# Designing a minibinder for a short-chain dehydrogenase-like domain

A tryptophan sits on a strand near the start of our target, a short-chain dehydrogenase-like proteobacteria domain-containing protein from Erythrobacteraceae. A 74-residue minibinder is modelled against this strand and its surroundings. All structures and binding outcomes here come from computation, not measurement.

Target sequence: MGEARHVDWECQRDLPQGALNAHTFFVSQMLPIVREAIEDAACLSLTVALPPAGSDHDGWRKSLAGDLARTYAPKRVNIAGGEPGAALDRVLDYLKDAPGVTGHYVQAHD

Starting binder: SEEEKRKKAIKEAEEILAKQEKLTIKEGLKLIVRLEKILKSAGVDEETIEEILKKIENKVKGFRVSFTPLKPKN

Predicted complex (target, then binder):
């Protein structure tokens, strides 16, 4: 009976400084949790919300979003960036409700 | 009665929820499926079901999470 679900997963801590360090830490410590969630049969769409970061992080965030989306197609996987608040909530709502939107990194703006 | 059946299912679901703590995301998804089955088979309305299931989010510790239904438009 269960309805298919969308999961928003919000990273609750600051990542290490530096794009390489943040990427390495996320992949080693958090990505397994994200993968376990998206692999569950009830989860058809997942968005990871990461803290705001400078543009030097865009490469790894975009690449990771793409890799996850390709790996788990036809499930949708996206990454959002931003501070907790209304702007991030609007991005999360958009990514939840946008059929066919997958593999994107979307940053919240004021 | 039908009303008593619905109230009993709601109470059961809330009792199960009260016992939960520090769930992983996967455990939260499994609990959603379990409680949805209990509530739907008792005839509880969809809005009430989703209000109850939303409480599971508060049981997932170490993460801020949201579990929302994906419904086909047609």
């Amino acid at each position: 009976m269960g309805e298919a679900r969308h999961v928003d997963w919000e990273c609750q801590r600051d990542l290490p400084q530096g794009a390489l360090n943040a990427h390495t830490f996320f992949v080693s410590q958090m990505l397994p949790i994200v993968r376990e969630a998206i692999e569950d049969a009830a989860c058809l769409s997942l968005t990871v919300a990461l803290p705001p970061a400078g543009s030097d992080h865009d490469g790894w965030r975009k690449s990771l979003a793409g890799d996850l989306a390709r790996t788990y197609a036809p499930k949708r996987v996206n990454i959002a960036g931003g501070e907790p608040g209304a702007a991030l909530d609007r991005v999360l709502d958009y990514l939840k409700d946008a059929p066919g939107v997958t593999g994107h990194y979307v940053q919240a703006h004021d | 009665s039908e009303e008593e059946k619905r109230k009993k299912a709601i109470k059961e679901a809330e009792e199960i929820l009260a016992k939960q703590e520090k769930l992983t995301i996967k455990e939260g998804l499994k609990l959603i499926v379990r409680l949805e089955k209990i509530l739907k088979s008792a005839g509880v309305d969809e809005e009430t079901i989703e209000e109850i299931l939303k409480k599971i989010e508060n049981k997932v510790k170490g993460f801020r999470v949201s579990f929302t239904p994906l419904k086909p438009k047609n």

The binder's strand pairs with the target's, while its second helix lies across target W9, V7 and R5. Every substitution is in the binder, and each design is compared with the baseline, the best design so far.

## The strand edge and the third helix

Binder E46 has no steady contact. Binder R64 pairs backbones and forms a salt bridge with target E10, and lies against Q12. Is predicted binding lower or higher after E46K and R64T?

Prediction: Neither; essentially the same. K46 also stays clear. T64 keeps the pairing and hydrogen-bonds to Q12, and binder S66 gains a hydrogen bond to target D8, perhaps offsetting the lost bridge. The baseline stays.

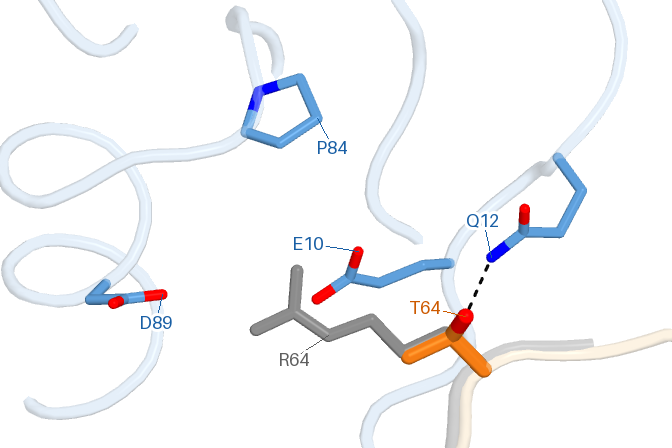
R64T beside target E10 and Q12, with the old side chain gray, the new one orange and target residues blue. These views use one predicted model apiece and draw its polar contacts as dashes; only those that persist from model to model count as bonds in the text.

## The helical face

Binder L29 rests on target V7 and D40, while binder K40 grazes target M1 and E3. What is the expected affinity change for L29M with K40L?

Prediction: A decrease. The binder has no reliable placement. Flexible methionine may fit less snugly than leucine, but either substitution could be responsible.

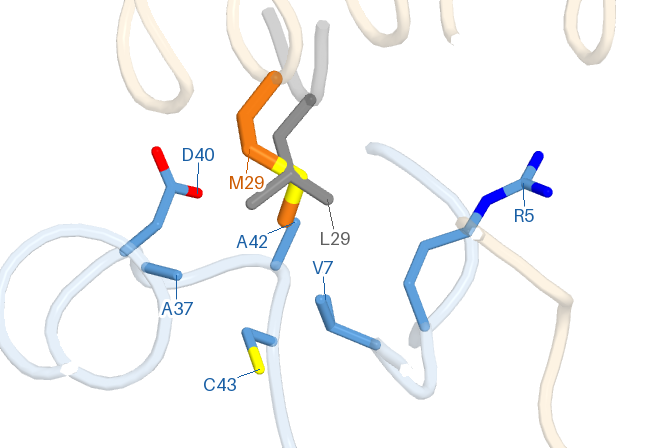
L29M among target R5, V7 and D40.

Binder E50, on the third helix, forms a salt bridge with target R5. Does E50L improve the modelled fit?

Prediction: No, binding worsens. The arrangement becomes uncertain, probably because leucine cannot balance the arginine's charge.

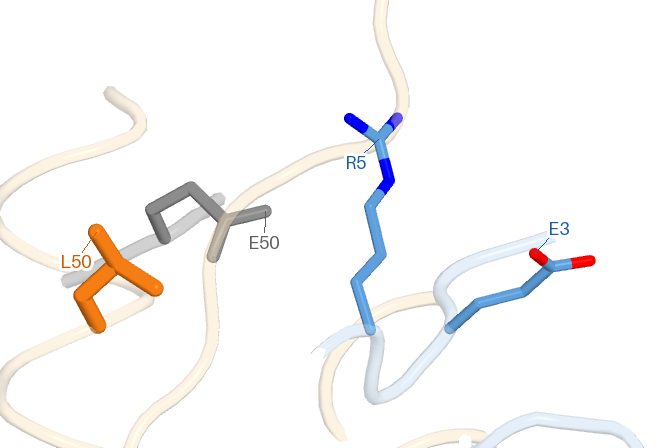
E50L near target E3 and R5.

Binder L29 covers target V7 and D40. Binder E36 touches target G2 and forms a salt bridge with R5, though it lies near the like-charged E3. Is predicted binding lower or higher after L29A and E36M?

Prediction: Lower. No dependable complex emerges. Alanine may leave a hollow and methionine cannot make the salt bridge, but we cannot separate their effects.

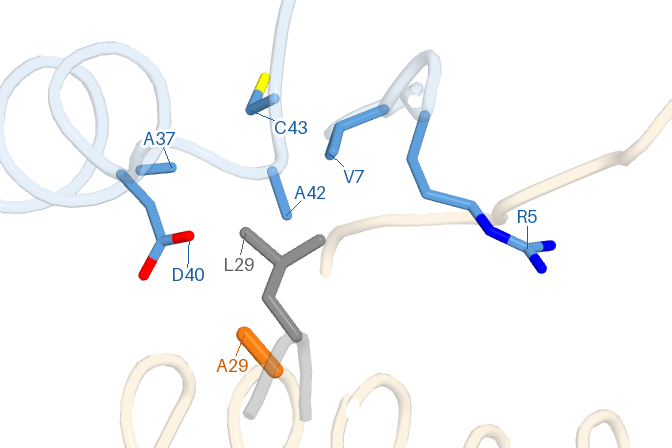
L29A, laid onto the earlier design's pose, near target V7 and D40.

Now take binder L29 alone, against the same V7 and D40. What is the expected affinity change for L29Y?

Prediction: A large decrease. The binder's position is unresolved. With methionine and alanine also appearing in poorer designs, this spot seems to suit leucine's size and branching. The starting design remains the baseline.

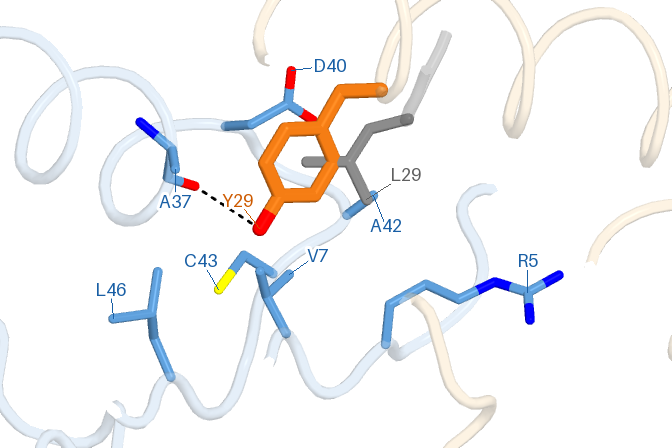
L29Y among target V7, A37 and D40.

## Along the paired strand

Binder K71, in the loop after the strand, makes no lasting contact. Does K71P improve the modelled fit?

Prediction: No, binding is essentially unchanged. Proline makes none either, and the loop apparently tolerates its rigidity. We keep K71.

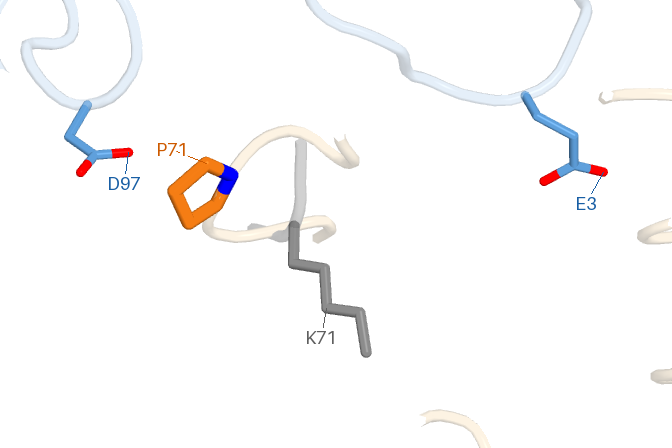
K71P with target E3 and D97.

Binder F63 sits against target W9 and I33. Is predicted binding lower or higher after F63Y?

Prediction: Neither; about the same. Tyrosine touches the same residues, and its hydroxyl seems to add little. The baseline stands.

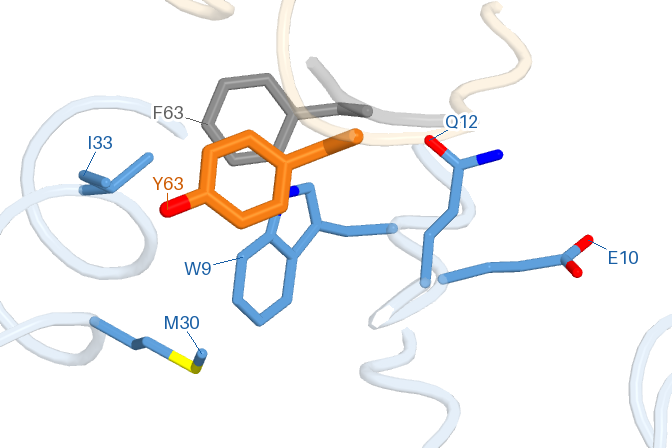
F63Y beside target W9 and I33.

Binder E50 pairs its charge with target R5, and binder F67 lies on target V7. What is the expected affinity change for E50K with F67Y?

Prediction: A large decrease. The complex cannot be modelled with confidence. Lysine may repel R5, which fits the E50L result, but a hydroxyl beside nonpolar V7 could also be costly. Neither substitution is kept.

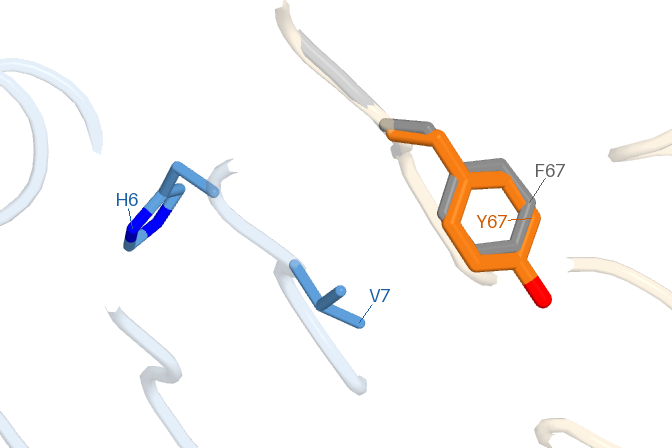
F67Y beside target H6 and V7.

Binder T68 hydrogen-bonds to target H6, backbone to backbone. Does T68M improve the modelled fit?

Prediction: Yes, binding improves. M68 keeps that bond and reaches target K96. The longer side chain plausibly gains nonpolar contact along the lysine's hydrocarbon stem. This design becomes the baseline.

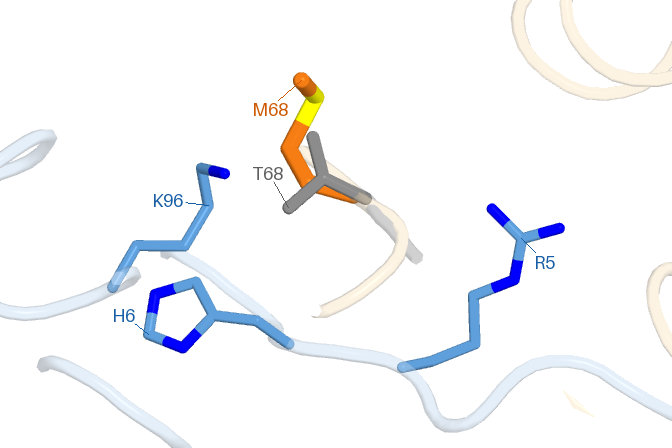
T68M with target H6 and K96.

## The strand's ends and the neighbouring helix

Binder V33 only brushes target A42, while binder F63 leans on target W9 and I33. Is predicted binding lower or higher after V33I and F63Y?

Prediction: Much lower. The binder finds no convincing position. F63Y was neutral on the earlier baseline, so suspicion falls on V33I, though this pair cannot settle it.

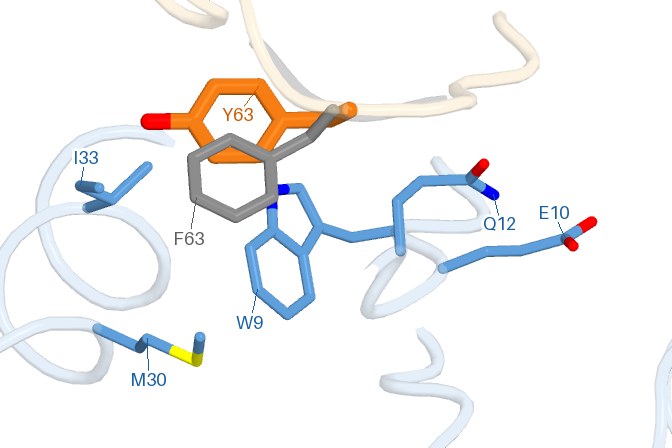
F63Y near target W9, M30 and I33.

Binder K61, in the loop before the strand, has no regular contact, and binder F63 still meets target W9 and I33. What is the expected affinity change for K61P with F63K?

Prediction: An increase. P61 makes a backbone hydrogen bond to W9. K63 pairs backbones with target E10, lies along E10 and Q12, and forms a salt bridge with D14.

The neighbours adjust too. Binder R64 gives up its side-chain contacts with E10 and Q12 for a salt bridge with target D89 and contact with L92. Binder I25 now reaches target I33. Proline may steady the loop while lysine suits the acidic surroundings, but neither can take sole credit. Both join the baseline.

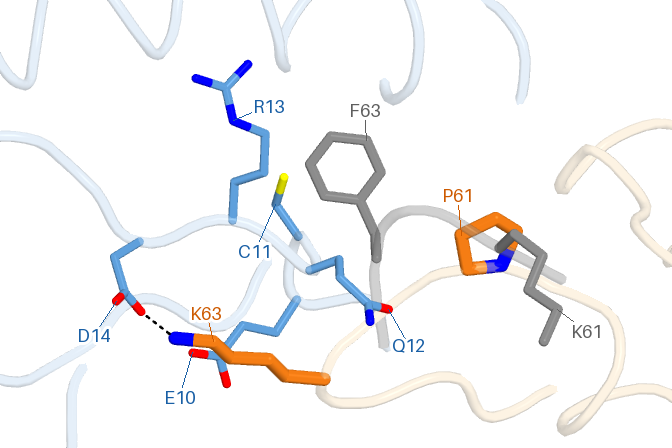
F63K and K61P near target E10, Q12 and D14, with the old binder laid onto the new pose.

Binder K73, near the chain's end, just grazes target P99. Does K73R improve the modelled fit?

Prediction: No, binding worsens sharply. R73 has no steady contact, and binder L29 loses a contact with target R5. These small shifts do not explain so large a drop. K73 stays.

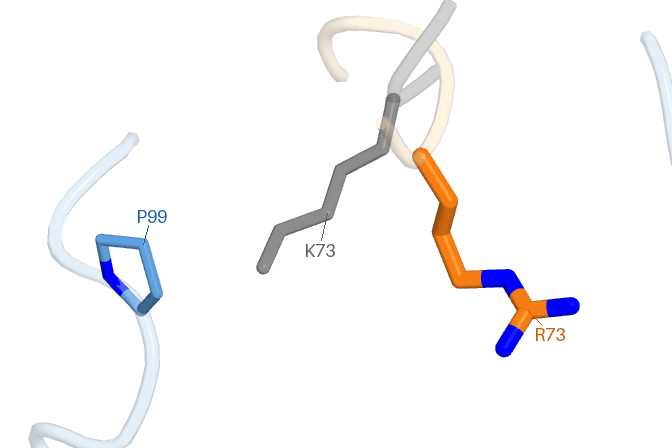
K73R with target P99.

## The second helix and the loop before the strand

Binder I32 lies against target R5. Is predicted binding lower or higher after I32R?

Prediction: Much lower. The placement becomes unreliable. Arginine likely replaces a nonpolar support for R5 with a repelling charge.

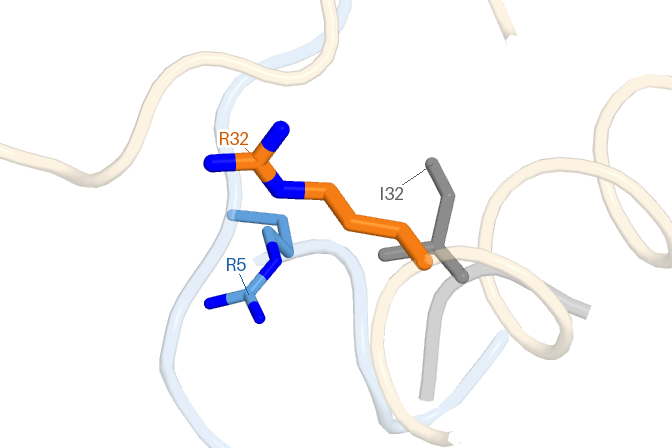
I32R beside target R5.

In this baseline, binder V33 sits against target G2. What is the expected affinity change for V33I alone?

Prediction: A large decrease. The isoleucine only skims target G2, E3 and A42. Binder S66 loses its packing against target D8, and binder F67 its backbone hydrogen bond to R5. The extra methyl group may nudge the binder enough to disturb the strand, and could also account for the earlier result with F63Y. Valine stays.

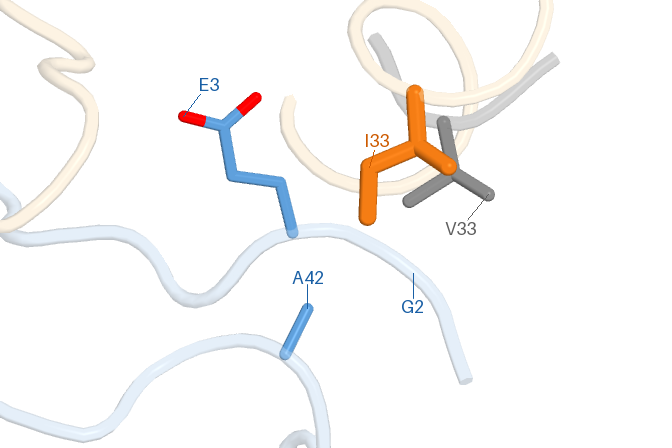
V33I among target G2, E3 and A42.

Binder G62 makes a backbone hydrogen bond to target Q12. Does G62A improve the modelled fit?

Prediction: Yes, binding improves. A62 itself only lightly touches target W9, E10 and Q12. However, binder K63 gains contact with C11, V65 with W9, and S66 trades packing on D8 for a hydrogen bond to it. Backbone bonds from binder positions 61, 62 and 69 to target W9, Q12 and K96, respectively, are lost. Alanine may restrict the loop and so seat the strand better. It joins the baseline.

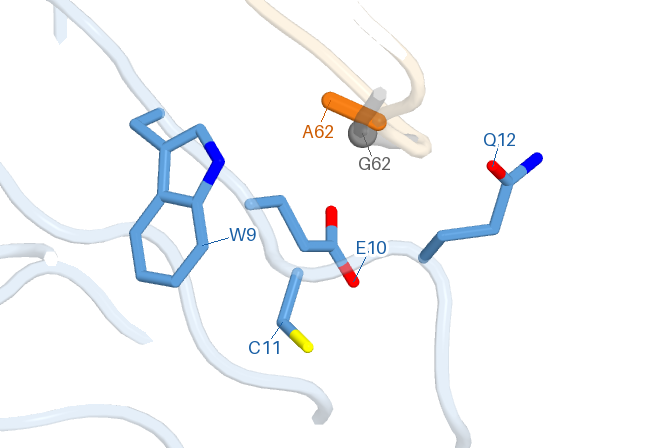
G62A near target W9, E10, C11 and Q12.

Binder K26 lies along target E36. Is predicted binding lower or higher after K26N?

Prediction: Much lower. No trustworthy arrangement appears. Shorter, neutral asparagine probably lacks the reach and charge that suit this acidic patch. K26 stays.

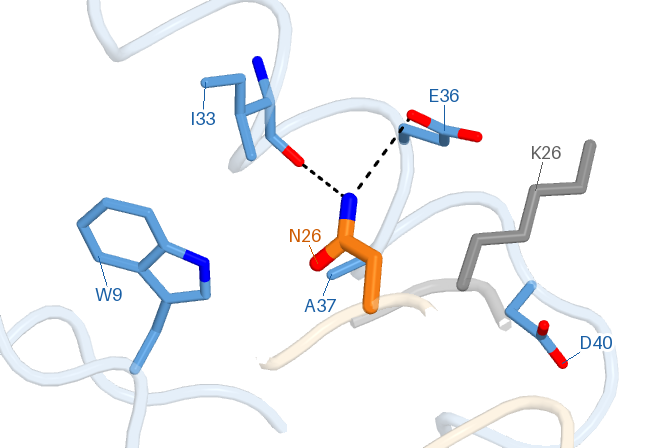
K26N near target E36, A37 and D40.

## What the target wants

The best design carries K61P, G62A, F63K and T68M. It is predicted to bind far better than the start, with a confidently modelled interface.

Final binder: SEEEKRKKAIKEAEEILAKQEKLTIKEGLKLIVRLEKILKSAGVDEETIEEILKKIENKVPAKRVSFMPLKPKN

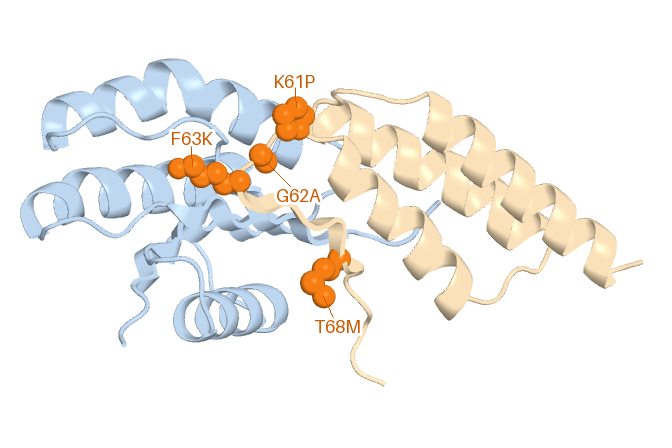
The final complex, with the target pale blue, the binder pale orange and the changed side chains as orange spheres.

The predictions favor a binder strand, positions 63 to 70, paired with the target's from E10 back to A4. It does best with proline and alanine leading in, K63 toward target D14, R64 toward D89, and a long nonpolar M68 against K96. Hydrophobic I25 and V65 cover target W9, while L29 and F67 cover V7.

Around target R5, the predictions favor nonpolar support from binder I32 and negative charge from binder E36 and E50. Beside target E36, they favor lysine at position 26.

They argue against placing positive charge next to R5, removing its acidic partners, replacing L29, or enlarging V33. Even the conservative K73R is disfavored, for reasons the contacts leave open.